Mutating a nanobody against bacterial ribosomal protein uL24

The starting design is a 117-residue nanobody that lies against uL24, a protein of the bacterial large ribosomal subunit, using a face of its framework as well as its CDR loops. All structures and binding effects here are model predictions, so experiments might show something different.

Target sequence: MGMRIKKDDTVKVISGEYKGKIGKVLKTLPKEGKVIIEGVNFTKRHQRPTNQYREGGIIEREAPIYACKVMVVCPNCDKPTRVGHKKLESGEKVRVCKKCGEIIDKV

Starting nanobody: QVQLQESGGGLVQAGGSLRLSCKASGIISDFSDVTWYRQAPGKERELVALILSSGESNTVDSVKGRFTISRDNVQNTVYLEMNNLKPEDTAVYYCNAKRRRSREDYWGQGTQVTVSS

Co-folded model of the target and the binder:
């Protein structure tokens, strides 16, 4: 089975507590079958001060949710979609939108 | 080259309202996602709201009910309407737009919002 959801995808949550939320994938956790989506599933965590973020303390950050709860939003047709795969002439495997047929990955 | 220009920031008293604009030099419908972020001094940049070209949008819970994102494709502009402003909303607000097909991100320079008590 090919990789369905990648970092920087826009996704829509299709089930569970956050159904209807949309956001950018910040990170994938393939071994857990989870993704972290910007703006979805905030939890509190302790943040230590850093050079860029001098004010540490308790902050809210996005926590992982199961990838099965989200669909990719096709950047070309703007619809939540299942993804297919095809191999380019270069040999590179890319995802395609099952609704409009366009390539989803950066080329 | 596409450029994004934020405007509408300023100093406002708590409880007040501002409307931020993110105007694209190109055609805003060429962009799938337009997103507002903010960054307060000493803190990480955080998402505020995003809007898709379909008009579907998401605002984070901390500003839900107070902030509204909208887009006007005729004016090539995305708006962030901010009501009932609080001192913790003080930050530099940035817009980001993701171009379709290429998936490139474009950023504005930011506009300062300062909410006094």
């Amino acid at each position: 089975m090919g990789m369905r959801i990648k970092k920087d995808d826009t996704v829509k949550v299709i089930s569970g507590e956050y159904k209807g939320k949309i956001g950018k994938v910040l990170k994938t956790l393939p071994k857990e079958g989870k993704v972290i989506i910007e703006g979805v599933n905030f939890t509190k965590r302790h943040q230590r001060p850093t050079n860029q973020y001098r004010e540490g303390g308790i902050i809210e950050r996005e926590a992982p949710i199961y990838a099965c709860k989200v669909m990719v939003v096709c950047p070309n047709c703007d619809k939540p979609t299942r993804v297919g795969h095809k191999k380019l002439e270069s040999g590179e495997k890319v995802r395609v939108c099952k609704k409009c047929g366009e390539i989803i990955d950066k080329v | 080259q596409v450029q994004l220009q934020e405007s509408g920031g300023g100093l406002v008293q708590a409880g007040g309202s501002l409307r931020l604009s993110c105007k694209a030099s190109g055609i805003i419908s060429d962009f799938s996602d337009v997103t507002w972020y903010r960054q307060a001094p000493g803190k990480e940049r955080e998402l505020v709201a995003l809007i898709l070209s379909s008009g579907e949008s998401n605002t984070v819970d901390s500003v839900k009910g107070r902030f509204t994102i909208s887009r006007d494709n005729v004016q090539n502009t995305v708006y962030l309407e901010m009501n009932n402003l609080k001192p913790e909303d003080t930050a530099v607000y940035y817009c980001n737009a993701k171009r379709r097909r290429s998936r490139e991100d474009y950023w504005g320079q930011g506009t300062q919002v300062t909410v006094s008590s």

Numbering runs sequentially along each chain, with no antibody scheme. CDR2 covers target Ile22 and reaches target Lys12 and Asp78. CDR3 meets the target loop from Pro75 to Asp78 and the C-terminal tail, while CDR1 touches target Thr10 and Pro75. The framework rests on target Glu38 and pairs with the backbone of target Arg54 and Glu55. Each mutant is built on and compared with the baseline, meaning the best design so far.

R100Y replaces a CDR3 arginine that forms a salt bridge with target Asp78 and a hydrogen bond to the backbone of target Pro75. The prediction: a far worse binder. The mutant cannot be placed reliably on the target, so there are no new contacts to read. Losing the positive charge beside Asp78 is a likely cause, and the arginine stays.

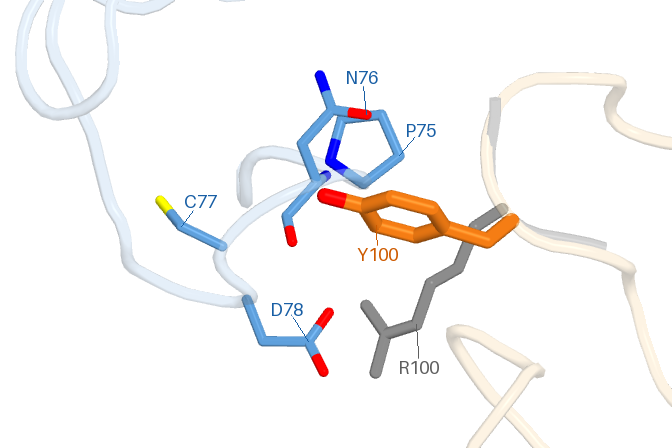
R100Y beside target Pro75 to Asp78, with the old side chain gray, the new one orange and target residues blue. Dashes in these pictures mark polar contacts in a single prediction; some don't hold up in repeat predictions, and the text doesn't count them.

N58D changes a CDR2 asparagine that hydrogen bonds to the backbone of target Ile22. Honestly, this mutant looks like a wash in the prediction. The aspartate keeps that bond and adds a salt bridge to target Lys21, which also gains a backbone hydrogen bond with binder Thr59 and is no longer close to the like charge of binder Lys64. However, binder Arg101 loses its salt bridge to target Glu102, which may offset those gains. The baseline is unchanged.

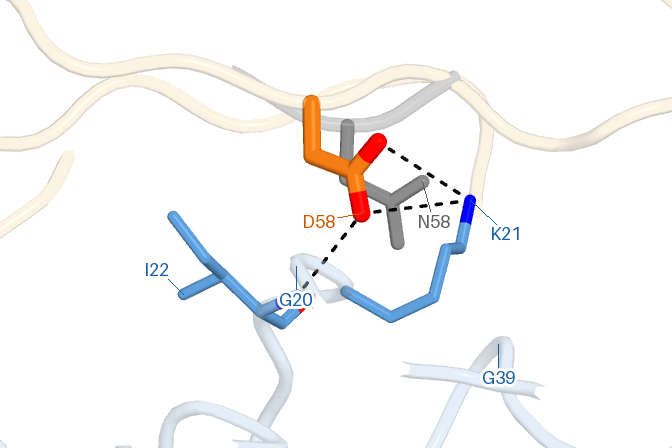
N58D with target Gly20, Lys21, Ile22 and Gly39.

S53G removes a CDR2 serine side chain, at a position that hydrogen bonds to target Asp78. In this variant, predicted recognition of the target is improved over the baseline. Glycine only grazes Asp78, so the contacts don't explain the gain, though its backbone freedom may let the loop settle more comfortably. S53G is carried forward.

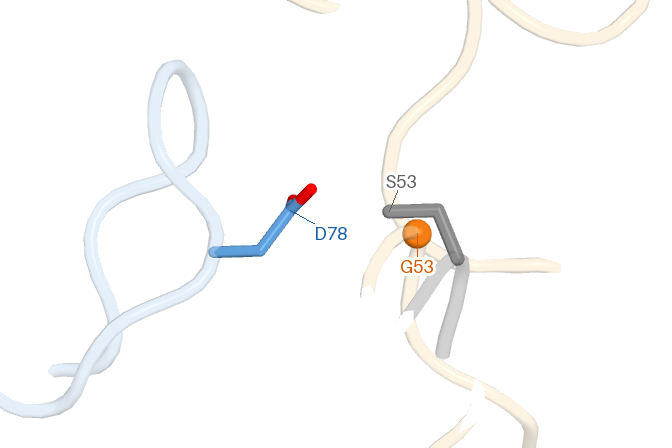
S53G beside target Asp78.

N58D now goes onto the S53G baseline, where the asparagine both rests against target Ile22 and bonds to its backbone. Modelled binding under N58D is improved. The aspartate keeps both contacts and lies against target Lys21 in a salt bridge, and binder Thr59 again gains its backbone hydrogen bond to that lysine. Charge pairing probably supplies the benefit. Unlike before, no contact is lost elsewhere, which may be why the same mutation fares differently in this background. N58D joins the baseline.

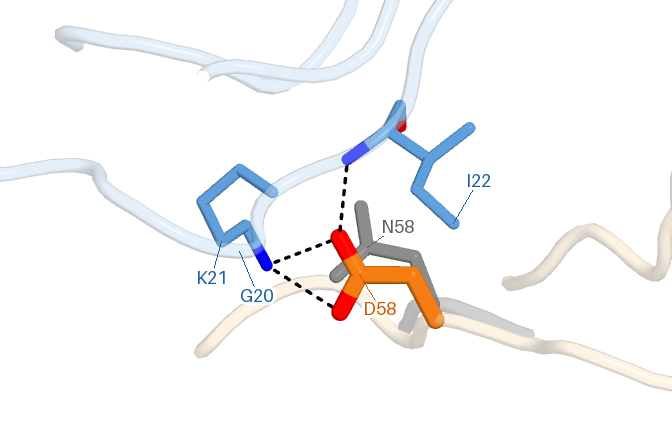
N58D on the S53G design, with target Gly20, Lys21 and Ile22.

S54D replaces a CDR2 serine that only brushes target Asp78. Predicted affinity after S54D stands below that of the baseline. The new residue sits against Asp78 and makes a backbone hydrogen bond to it, but this brings two carboxylates together with no new positive partner. Their repulsion plausibly outweighs the added contact, and the mutation is dropped.

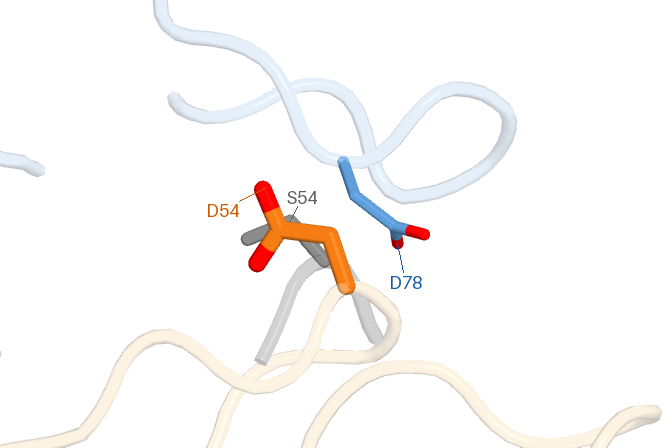
S54D beside target Asp78.

E104D shortens a CDR3 glutamate that has no lasting contact with the target. The computed result: no real change in binding. The aspartate forms a salt bridge with target Lys106, but an ion pair near a chain end may be too exposed and mobile to add much. The glutamate stays.

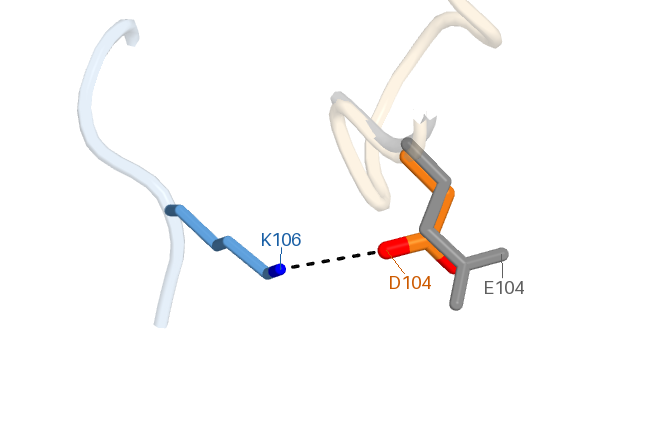
E104D beside target Lys106.

S54N puts a neutral amide in place of the serine that skims target Asp78. Honestly, the modelled mutant looks like a wash. Asparagine lies against Asp78 and makes hydrogen bonds involving the backbone on both sides. It presumably avoids the repulsion that aspartate meets, while its new bonds may only replace ones previously made with water. It is not adopted here.

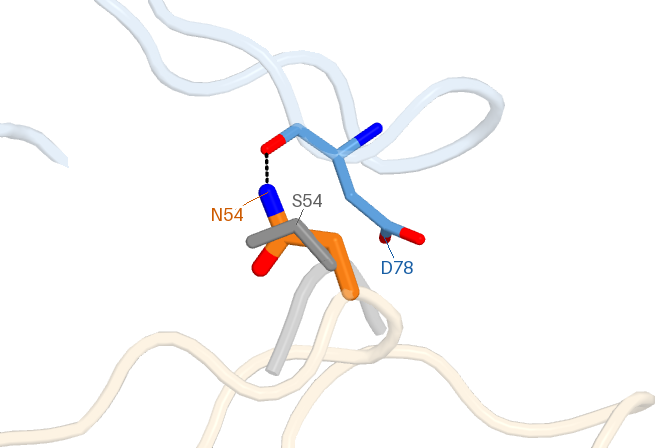
S54N beside target Asp78.

R99D reverses the charge of a CDR3 residue with no consistent partner on the target. In this variant, predicted recognition is about equal to that of the baseline. The aspartate finds no partner either, which probably explains why so drastic a swap matters so little. The baseline holds.

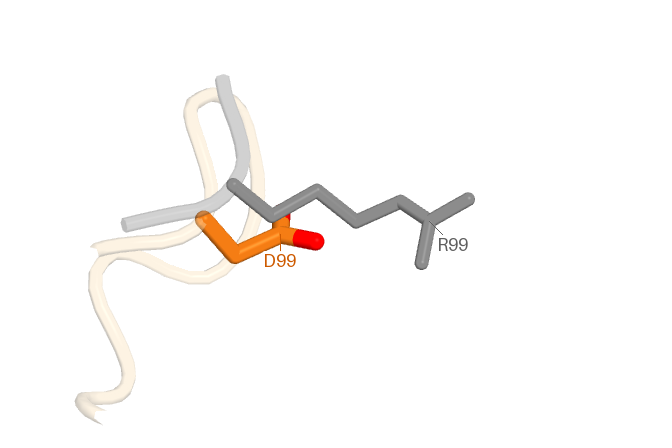
R99D, with no target residue near enough to draw.

S57T adds a methyl group to a CDR2 serine in glancing contact with target Ile22. Binding under S57T is predicted to be preserved. Threonine touches Ile22 just as lightly, so the methyl seems to bury little extra surface, and the baseline stays as it is.

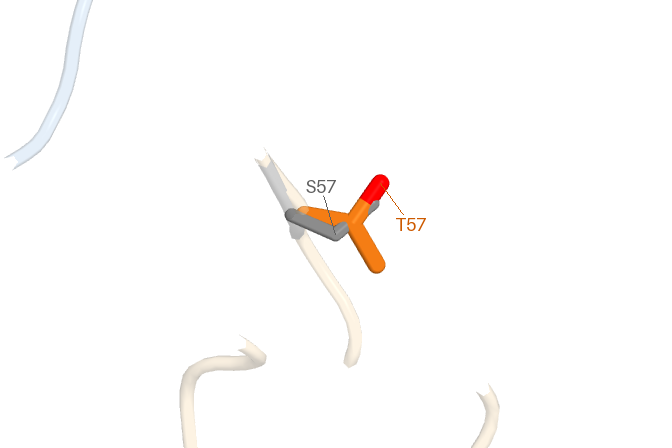
S57T, with no target residue close enough to be shown.

R101S trims a CDR3 arginine that, in the current baseline, only brushes target Asn76 and Lys106. Expected affinity after R101S stands level with that of the baseline. Serine makes no persistent contact, suggesting that the arginine's light touches are worth little. The mutation is not kept.

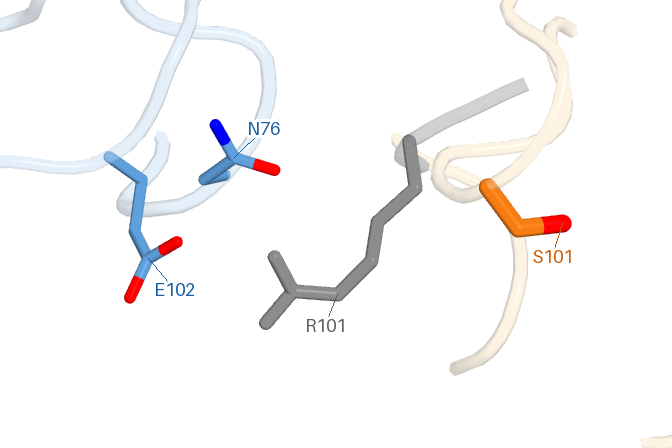
R101S with target Asn76 and Glu102.

D33V/S54N/S57T/R99D combines three earlier mutations with a change in CDR1. Binder Asp33 leans on target Thr10 and hydrogen bonds to it, binder Ser54 and Ser57 graze target Asp78 and Ile22 respectively, and binder Arg99 has no regular partner. The prediction: a better binder.

Valine gives up the hydrogen bond and hardly reaches Thr10. Asparagine makes its bonds with Asp78 again, threonine stays at the edge of Ile22, and the new aspartate remains unengaged. Elsewhere, binder Arg100 settles against target Asn76 and binder Glu104 pairs with target Lys106, while binder Leu52 loses contact with target Val73. It is tempting to credit D33V, since the others are neutral singly, but it is not tested alone and the mutations may act together. All four enter the baseline.

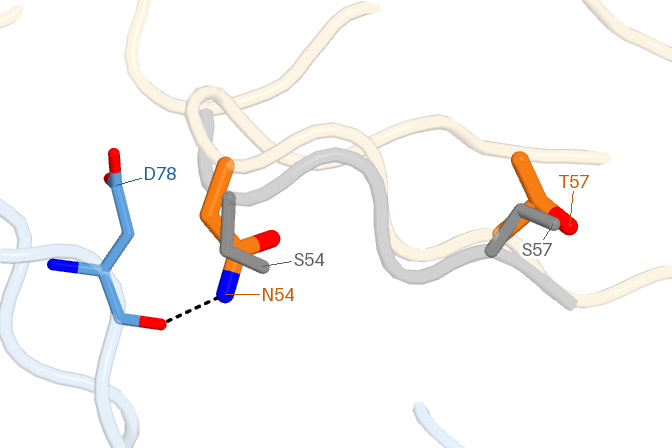
S54N and S57T from the combined mutant, with target Asp78.

L52P replaces a CDR2 leucine that rests on target Ile22. Honestly, this mutant looks like a step backward in the prediction. Proline still contacts Ile22, but binder Asn54 loses its backbone hydrogen bond to target Asp78. The likely problem is that the proline ring restricts the backbone and shifts the loop just beyond it. Leucine stays.

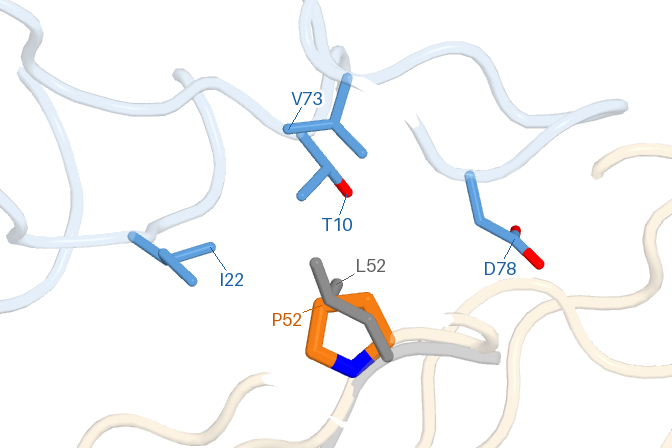
L52P with target Thr10, Ile22, Val73 and Asp78.

R100E reverses the charge of the arginine that pairs with target Asp78, lies against target Asn76 and bonds to the backbones of target Pro75 and Asn76. In this variant, predicted recognition is far poorer than in the baseline. Glutamate loses the salt bridge and hydrogen bonds, keeping only faint contact with Pro75 and Asn76. Together with R100Y, this suggests that the loop needs a long, positive hydrogen bond donor for its carboxylate and backbone carbonyls. The arginine is retained.

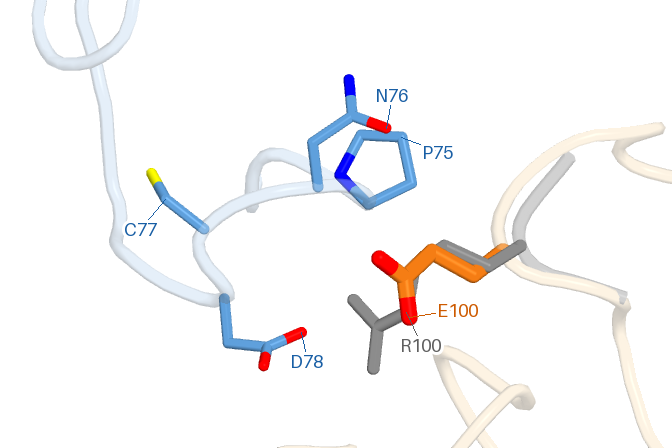
R100E with target Pro75, Asn76, Cys77 and Asp78.

E56W replaces a CDR2 glutamate that forms a salt bridge with target Lys12 and touches target Ile22. Computed binding under E56W is preserved. Tryptophan spreads over target Lys12, Ile22 and Pro80, while the salt bridge goes and binder Asp58 stops packing against Ile22. This looks like an even trade of charge pairing for nonpolar surface, and the baseline keeps glutamate.

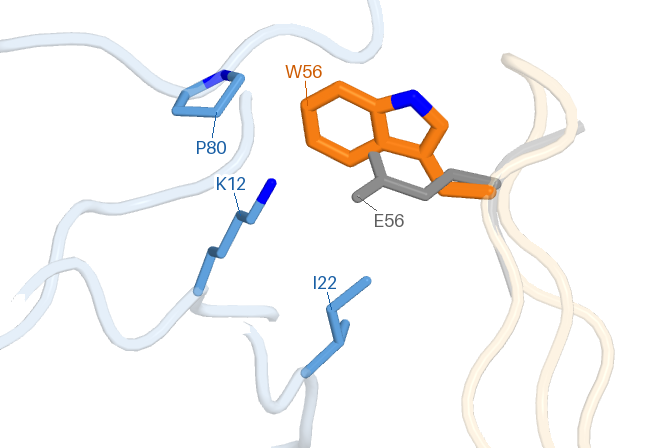
E56W with target Lys12, Ile22 and Pro80.

N54D puts a charge on the residue that lies against target Asp78 and hydrogen bonds with it. Predicted affinity after N54D stands level with that of the baseline. Aspartate keeps the packing and the bond from its own backbone, loses the bond to the target's backbone, and gains a salt bridge with target Lys79. That bridge is absent from the S54D mutant and may offset the repulsion from Asp78 here. Asparagine stays.

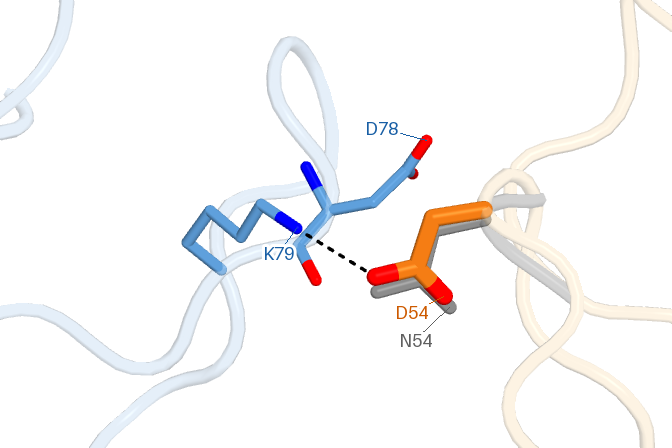
N54D with target Asp78 and Lys79.

N54H swaps the same asparagine, with its bonds to target Asp78, for histidine. The modelled result: essentially no change in binding. Histidine reproduces both the packing and the hydrogen bonds, so another mostly neutral polar side chain can apparently do the job. The baseline is unchanged.

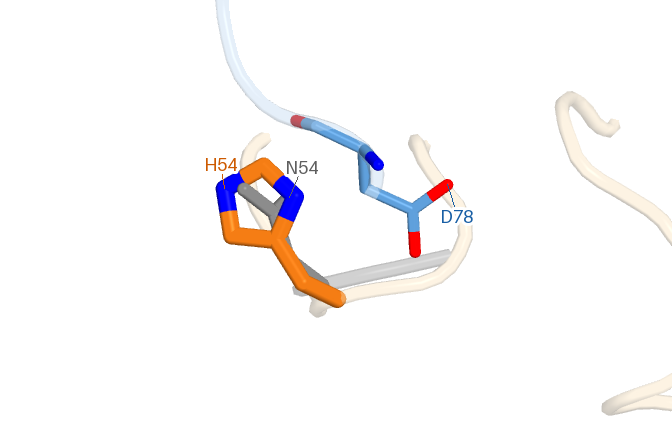
N54H beside target Asp78.

L52I moves the branch point of the leucine sitting on target Ile22. Honestly, the prediction makes this one look like a wash. Isoleucine still covers Ile22, although binder Asp58 no longer packs there. Unlike proline, it leaves the backbone bond of binder Asn54 intact, which fits the idea that loop geometry matters more here than exact side chain shape. Leucine is kept.

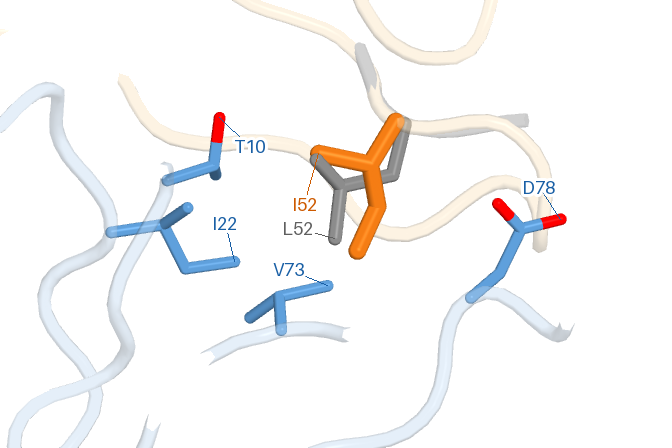
L52I with target Thr10, Ile22, Val73 and Asp78.

L50Y/G53K/T57I/D58Y enlarges four CDR2 residues. Binder Leu50 rests on target Ile22, and binder Gly53 and Thr57 lightly touch target Asp78 and Ile22 respectively. Binder Asp58 contacts target Lys21 and Ile22, with a salt bridge to the first and a hydrogen bond to the backbone of the second. In this variant, predicted recognition is far poorer than in the baseline. No dependable binding arrangement emerges. Crowding around Ile22 and loss of the Lys21 pairing are plausible causes, but no single mutation can be blamed, and none is kept.

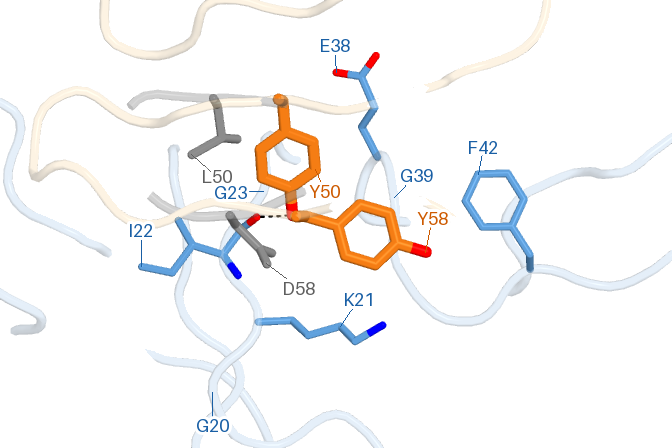
D58Y and L50Y from the combined mutant, with target residues including Lys21, Ile22, Glu38 and Phe42.

The best design overall is D33V/S53G/S54N/S57T/N58D/R99D, which is predicted to bind far better than the starting nanobody and has a confidently modelled interface.

Final sequence: QVQLQESGGGLVQAGGSLRLSCKASGIISDFSVVTWYRQAPGKERELVALILGNGETDTVDSVKGRFTISRDNVQNTVYLEMNNLKPEDTAVYYCNAKDRRSREDYWGQGTQVTVSS

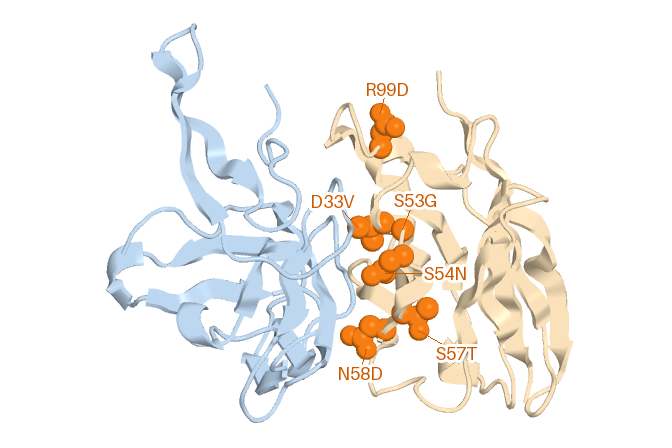
The final complex, with the target pale blue, the binder pale orange and the side chains that differ from the start as orange spheres.

So what does uL24 want from a binder? The predictions most clearly favor arginine at binder position 100, facing target Asp78 and the backbone of target Pro75 and Asn76. In CDR2 they favor glycine at 53 together with aspartate at 58, which pairs with target Lys21. Aliphatic side chains at binder 50 and 52 cover target Ile22, with leucine or isoleucine equally acceptable at 52. Binder 54 takes asparagine or histidine, and 56 takes glutamate or tryptophan. The single changes at binder 57, 99, 101 and 104 make little difference, and valine at 33 is supported only in combination.

The modelled interface also retains binder Tyr37 and Leu47 on target Glu38, binder Gly42 against the backbone of target Arg54 and Glu55, binder Glu44 with target Arg61, binder Asp61 with target Lys21, and binder Arg103 along the target's tail, though no mutant tests these. The predictions argue against tyrosine or glutamate at binder 100, proline at 52, an acid at 54 without a positive partner, and loading CDR2 with several bulky residues at once.